# Designing a minibinder against a HEPN domain-containing protein

The target is a HEPN domain-containing protein from Betaproteobacteria.

Target sequence: MTLDNLLKIGQLKRHTTDRAEIGHLLAAGRRNLADARAENISTENRFDAAYKCIMQCALAALMANGFRPDTKVPGHHQTVIQSLPKTIGLKAARVAVLDTLRNKRNLSDYTGKEIDPASLATCIQEAEQLLAELAAWLAAEHPELTP

Starting binder sequence: LRELFKELLEFFKKNPDDTEKLEELVDKVMSKGKEEFEKAKKNGTADTGEEYEYNKGVGKMLRAIQRYIRKKKKQ

Computed backbone of the complex, before any changes:
Amino acid sequence: MTLDNLLKIGQLKRHTTDRAEIGHLLAAGRRNLADARAENISTENRFDAAYKCIMQCALAALMANGFRPDTKVPGHHQTVIQSLPKTIGLKAARVAVLDTLRNKRNLSDYTGKEIDPASLATCIQEAEQLLAELAAWLAAEHPELTP
Amino acid sequence: LRELFKELLEFFKKNPDDTEKLEELVDKVMSKGKEEFEKAKKNGTADTGEEYEYNKGVGKMLRAIQRYIRKKKKQ
């Protein structure tokens, strides 16, 4: 599904961004990733921090392409994750991993089920990788938005 | 879910040392939360929204109570 199709069906809105807005998102993502690495907080809070970093990266990628999700529409986390192939060229296998992490986050939030250590490690790895990939993509494709 | 969660919290307030019953009530609330999750998945509303935020709050409290129980049992 293209970004323009997502706009047409109301899952995305047009959005004009700037260097400051992207910089704030990246800074927040780096802070959340640092929190996810901290061993003095709970596993679920570490997972949540890594997941927030992932979402902030995906949001920044959308905004650099001139869009943002409609946060009042159900499923906008899924939309944001599924848009990554169309924003930064993320491979489908990586999107599948991120979607699995989204489902694990939702199950944990609804039931109080604890996040397993392997899922936490995967979430941190994906957050680290996505942040690096986004930074490289911005430098190459949108140098005017790099802080 | 709301009624079971209220029951758990009221029991916890009055009986913080009855870890066996606390575990039982926690398990009941978790099971109900799973039912709510499955409904939300069918409706496409599992990621965000008022019901999601309520369930997230319940989930946080369930994890906190589970940690309390584990600490109490180690004493």

Every structure and binding outcome here comes from computational prediction, and none from measurement.

## The binder's loop and its flanking helices

Is T48→Y in the binder's loop harmful or helpful? Neither, apparently: predicted binding stays about level. T48 rests against the target's H76 and H77, whereas tyrosine lies along target K72, V73 and P74 and hydrogen-bonds to the K72 backbone. Binder D47 gains a hydrogen bond to the target's G75 backbone but loses H77 and its salt bridge with R102. Gains and losses seem to cancel, and the starting design remains the baseline.

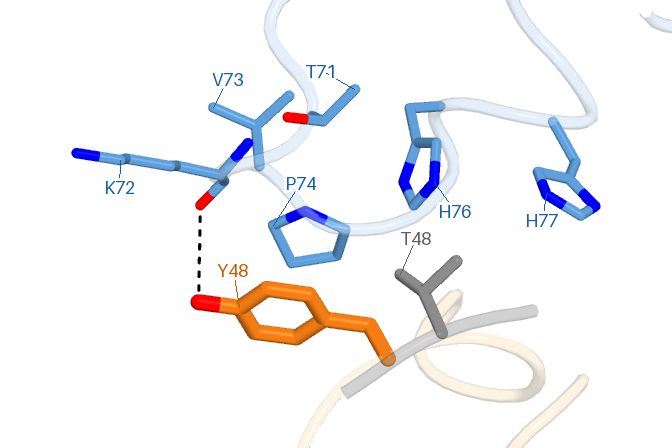
T48→Y beside target K72, V73, P74, H76 and H77, with the old side chain gray, the new one orange and the target's residues blue. Throughout, dashed lines are the polar contacts of just the one model drawn; the text follows the consensus of the predictions, so the two can differ.

Are K34→I and N55→F together tolerated without loss of affinity? No, predicted affinity falls sharply. In binder helix 2, K34 only grazes the target's T111, while N55 in helix 3 sits against target Y110. Phenylalanine may crowd that tyrosine, but the candidate cannot be placed reliably on the target, and the pair does not reveal which substitution is responsible.

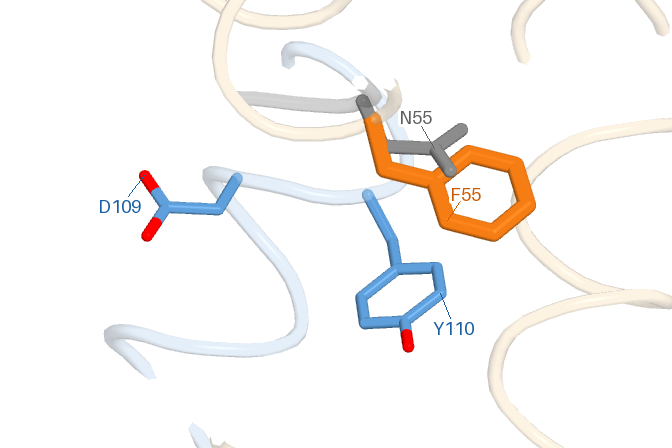
N55→F with the target's D109 and Y110.

Can K56→Y in binder helix 3 be regarded as beneficial for engaging the target? No, it is predicted to be highly detrimental. K56 lies against target D109, though also near the like charge of R105. Tyrosine removes that possible repulsion, yet no dependable binding arrangement emerges. A rigid, neutral ring may suit the spot beside an aspartate less well than a flexible lysine.

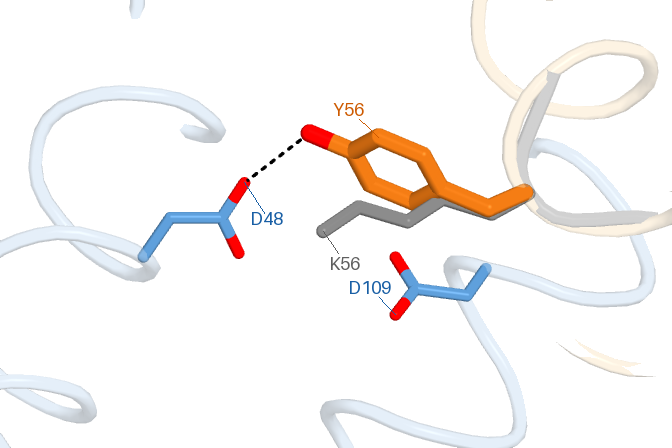
K56→Y with the target's D48 and D109.

Does D47→E in the binder's loop leave binding intact? No, it impairs predicted binding. D47 touches target H77, forms a salt bridge with R102, hydrogen-bonds to N106 and uses its backbone to bond with R105. Glutamate keeps the charge but adds a carbon, and the modelled complex becomes uncertain. This polar network probably depends on the side chain's length.

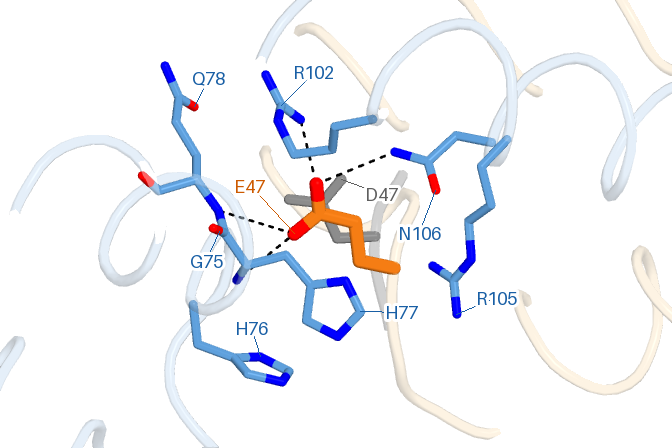
D47→E among target H77, R102, R105 and N106.

## Around the target's Y110 and T111

Is G33→V in binder helix 2 harmful or helpful? Neither, apparently, with predicted binding much the same. Glycine scarcely reaches target Y110 and T111, and valine settles against both. Binder M30 also meets T111, and the backbones of binder G44 and target G75 form a hydrogen bond, but binder E36 lets go of Y110. The added contact brings no net advantage, so G33 stays.

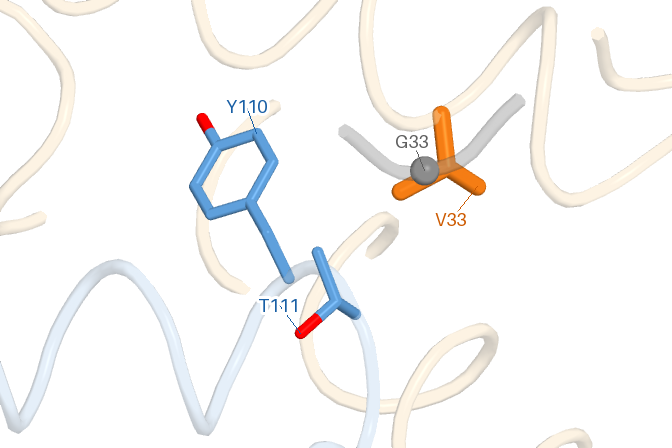
G33→V next to the target's Y110 and T111.

Is K34→L in binder helix 2 tolerated without loss of affinity? Yes, and predicted affinity even improves. Leucine makes firm contact with target T111, which lysine only brushed, and plausibly offers a better partner for the threonine's methyl group. Backbone hydrogen bonds appear from binder G44 to target G75 and from binder K56 to target D109, and binder L62 reaches target G112. K56 also escapes the charge of target R105, though that happened with G33→V too, without benefit. L34 joins the baseline.

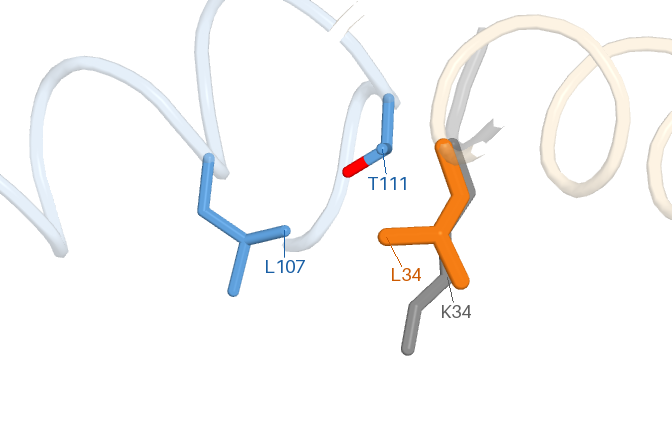
K34→L with the target's L107 and T111.

Can K56→R with G59→Y, both in binder helix 3, be regarded as beneficial? No, the model finds the pair highly detrimental and gives no trustworthy placement. K56 contacts target D109, while G59 just skims target S108, D109 and G112. Arginine preserves the charge, and a tyrosine could collide with the surface that glycine approaches, but neither substitution is isolated here.

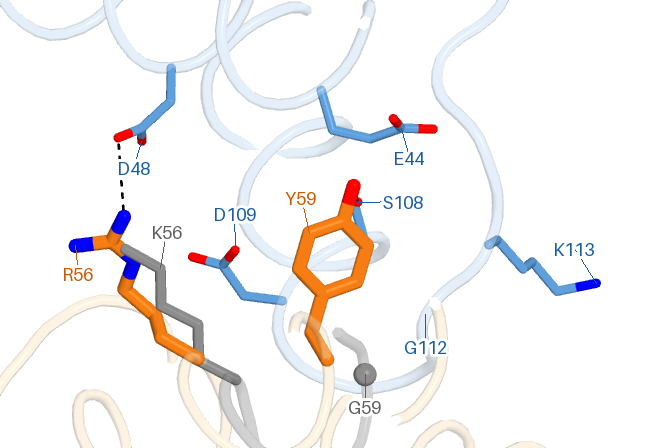
G59→Y and K56→R near target D48, S108, D109 and G112.

Does D47→H in the binder's loop leave binding intact? No, predicted binding is severely impaired, and the binder's position is unresolved. Histidine puts a larger, mostly neutral ring where a carboxylate meets target R102 and N106. The loss exceeds that with glutamate, suggesting that both compactness and negative charge matter here.

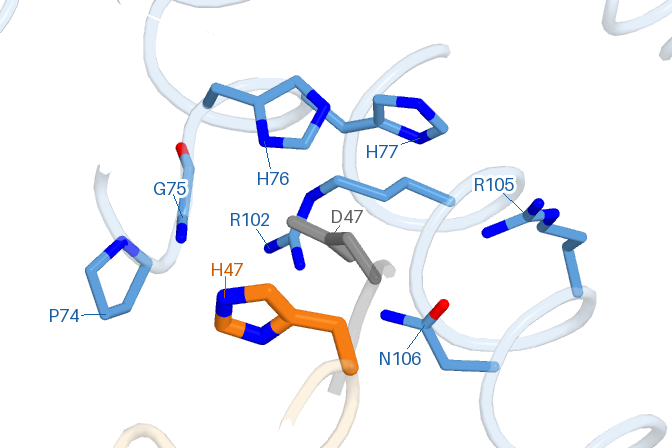
D47→H among target H77, R102, R105 and N106.

Is G33→L in binder helix 2 harmful or helpful? Very harmful, according to the prediction, which finds no convincing complex. Valine fitted against target Y110 and T111 on the earlier baseline. Leucine reaches farther and may overfill the gap that glycine leaves, especially with L34 now next door.

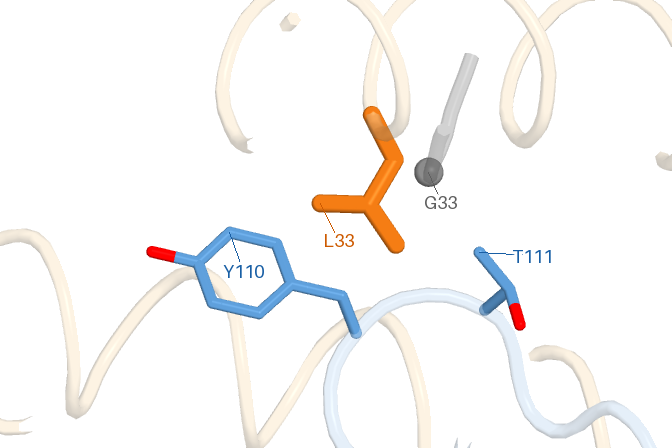
G33→L next to the target's Y110 and T111.

Is F37→L in binder helix 2 tolerated without loss of affinity? Yes, and computed affinity rises. Leucine touches the same target residues as phenylalanine: N106, L107 and Y110. Elsewhere, binder M30 gains target T111, while binder T45 and L62 lose target P74 and G112, respectively. These contacts do not clearly explain the gain, though a smaller, more flexible hydrophobic side chain may sit more comfortably. L37 is carried forward.

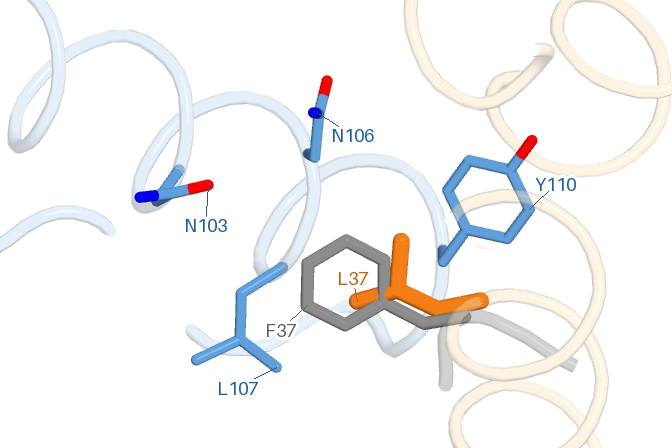
F37→L with target N103, N106, L107 and Y110.

Can N55→H in binder helix 3 be regarded as beneficial? No, it is expected to be strongly detrimental. Asparagine lies against target Y110, and with histidine the model cannot settle on a binding arrangement. As with the earlier phenylalanine, a ring may be too bulky here, and this time no second substitution clouds the result.

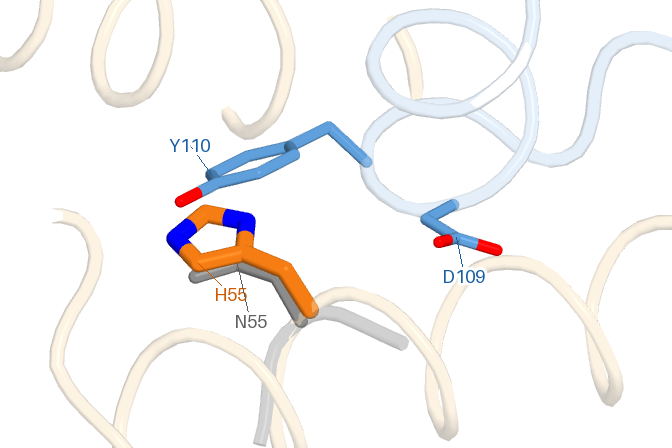
N55→H overlaid on the baseline's pose, with target D109 and Y110.

Does L37→A in binder helix 2 leave binding intact? No, predicted binding drops steeply. Alanine still touches target Y110 but no longer reaches N106 or L107, and binder Q66 loses a hydrogen bond to the target's G112 backbone. Smaller is evidently not always better: leucine seems to fill this patch, while a methyl group leaves it partly empty.

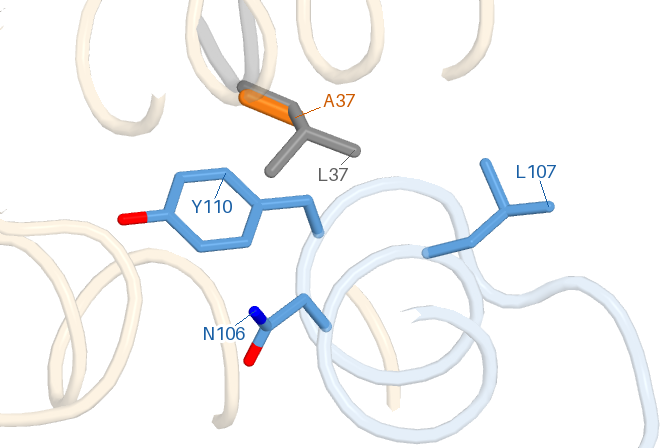
L37→A with target N106, L107 and Y110.

## Helix 3 and the target's acidic residues

Is Y52→Q with R63→N harmful or helpful? Very harmful in the prediction, with no reliable complex. Binder Y52 hydrogen-bonds to target R105 and D109 and rests against Y110. Binder R63 lies along target E44, G112 and E114 and bonds to the side chain and backbone of S108. The replacements remain polar but give up an aromatic ring and a long, positive side chain. Either loss could account for the result.

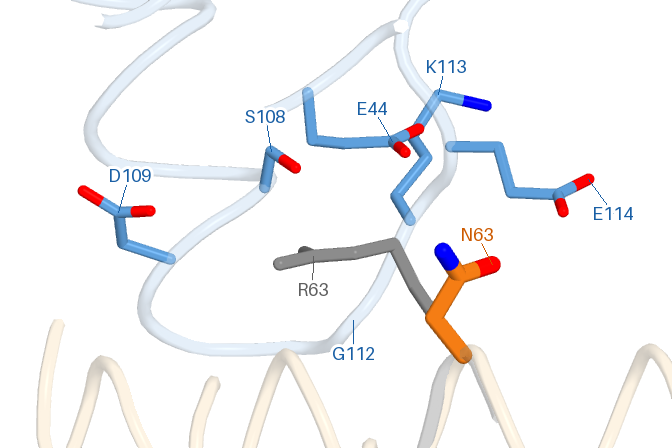
R63→N overlaid on the baseline's pose, with target E44, S108, G112 and E114.

Is R70→Y in binder helix 3 tolerated without loss of affinity? Yes, predicted affinity is about unchanged. The salt bridge with target E114 disappears, and tyrosine finds no lasting partner. Binder M30 and Q66 also lose their contacts with target T111 and G112. The bridge appears dispensable, perhaps because binder R67 also pairs with E114. With nothing gained, the baseline keeps R70.

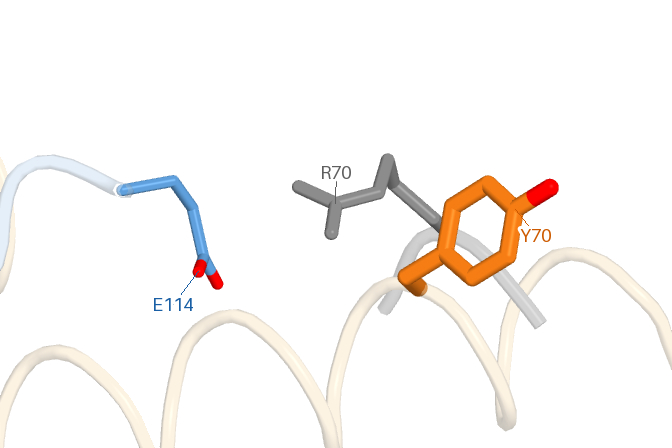
R70→Y with the target's E114.

Can R63→S in binder helix 3 be regarded as beneficial? No, it is detrimental to modelled binding. Serine hydrogen-bonds to the target's G112 backbone but gives up arginine's bonds to S108 and its contact with E44 and E114. Binder R67 loses its salt bridge with E114 as well. Reach and positive charge probably suit this acidic area better than a short hydroxyl side chain.

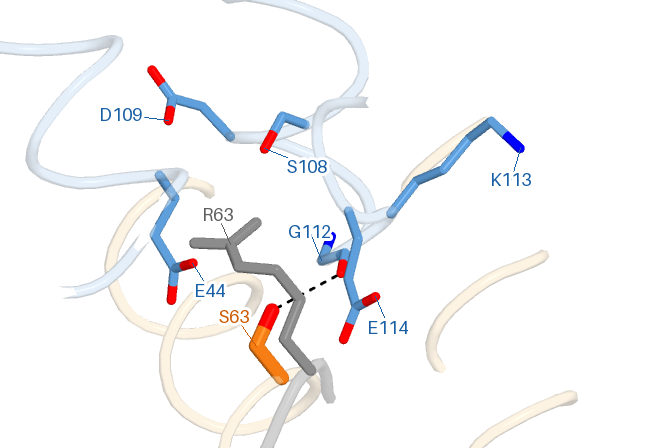
R63→S among target E44, S108, G112 and E114.

## From the target's L107 and Y110 to its histidines

Does L37→E in binder helix 2 leave binding intact? No, predicted binding suffers heavily, and the binder has no well-defined placement. Glutamate is close to leucine in size, but it brings a charge to the patch formed by target N106, L107 and Y110. Shielding that charge from water is likely costly, which fits the better showing of both leucine and phenylalanine.

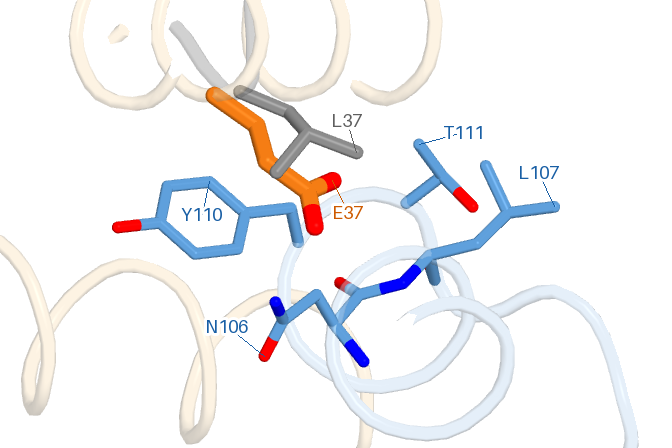
L37→E overlaid on the baseline's pose, with target N106, L107 and Y110.

Is D47→S with N55→H harmful or helpful? Very harmful, the model suggests, and the complex is again uncertain. Serine in the binder's loop cannot form aspartate's salt bridge with target R102, and histidine puts a ring beside target Y110. Since N55→H alone already causes a large predicted loss, this candidate says little about serine itself.

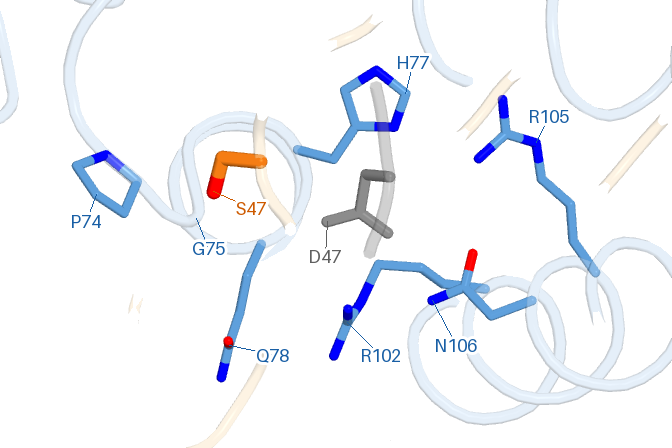
D47→S overlaid on the baseline's pose, with target H77, R102, R105 and N106.

Are M30→R and T48→D together tolerated without loss of affinity? Yes, and predicted affinity improves. In binder helix 2, arginine keeps methionine's contact with target T111 and adds a hydrogen bond to its backbone. In the loop, aspartate gives up target H77 but hydrogen-bonds to H76. Binder Q66 loses its bond to target G112. Each new side chain offers a polar partner that the old one did not, so either or both may help. Both enter the baseline.

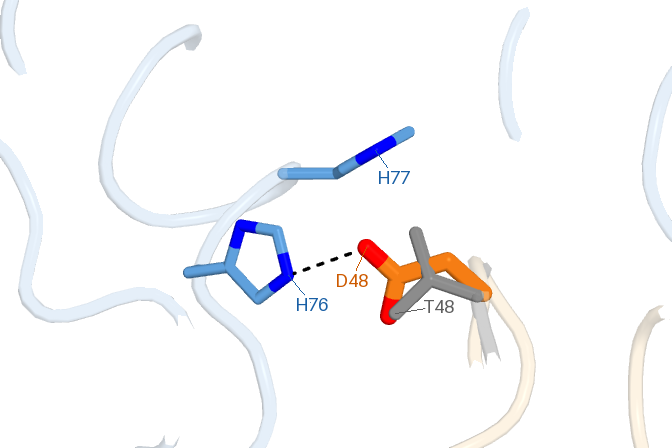
T48→D with the target's H76 and H77.

Can N55→H with Y68→S, both in binder helix 3, be regarded as beneficial? No, the pair is predicted to be highly detrimental. Histidine does hydrogen-bond to target Y110, but the binder shifts: its R30 and L34 move onto Y110, its E36 and A40 come away, and R30 stops resting on target T111. Neither residue at binder position 68 holds a steady target contact, though the substitution could affect the fold. The earlier N55→H result makes histidine the likelier cause, despite its new bond.

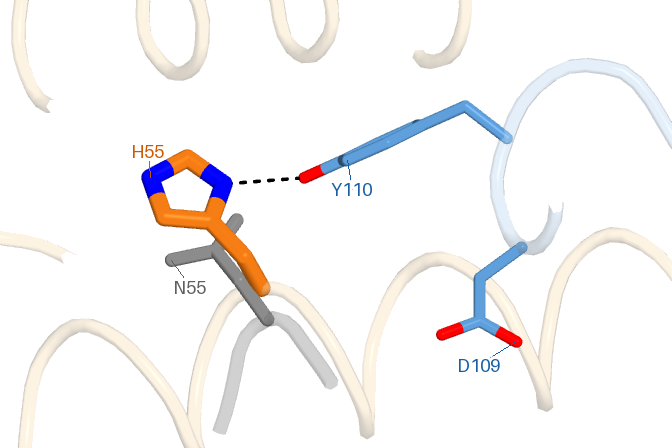
N55→H with the target's D109 and Y110.

## The interface as a whole

The best design carries M30→R, K34→L, F37→L and T48→D. Its modelled interface is confident, and its predicted binding is far better than that of the starting design.

Final binder sequence: LRELFKELLEFFKKNPDDTEKLEELVDKVRSKGLEELEKAKKNGTADDGEEYEYNKGVGKMLRAIQRYIRKKKKQ

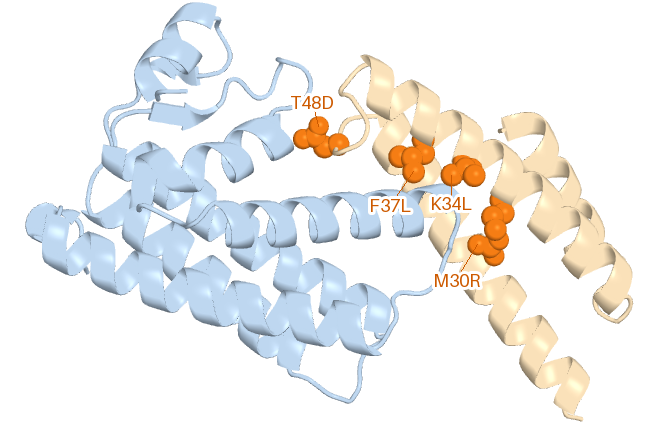
The final complex, with the target pale blue, the binder pale orange and the side chains that differ from the start as orange spheres.

Around the target's L107, Y110 and T111, the predictions favor medium-sized hydrophobic side chains, with leucine at binder positions 34 and 37. At 37, phenylalanine does less well, and alanine and glutamate do far worse. Space nearby seems limited: glycine or valine serves at 33 but leucine should be avoided, and asparagine is preferred to a ring at 55.

At the target's R102, R105 and N106, they favor the short, acidic D47 over glutamate or histidine. Binder D48 and R30 add hydrogen bonds to target H76 and T111, though their benefit is seen only as a pair.

Along binder helix 3, they favor keeping R63, which reaches target S108 between E44 and E114, and K56, which lies against target D109 and forms a salt bridge with the target's own D48 in the final model. Serine at 63 and tyrosine at 56 weaken predicted binding, while R70 can give way to tyrosine. Y52 and G59 are prudent to keep, although each was changed only alongside another residue. Throughout, an added contact or hydrogen bond does not by itself improve the prediction, and side chains that match the available space and polarity fare best.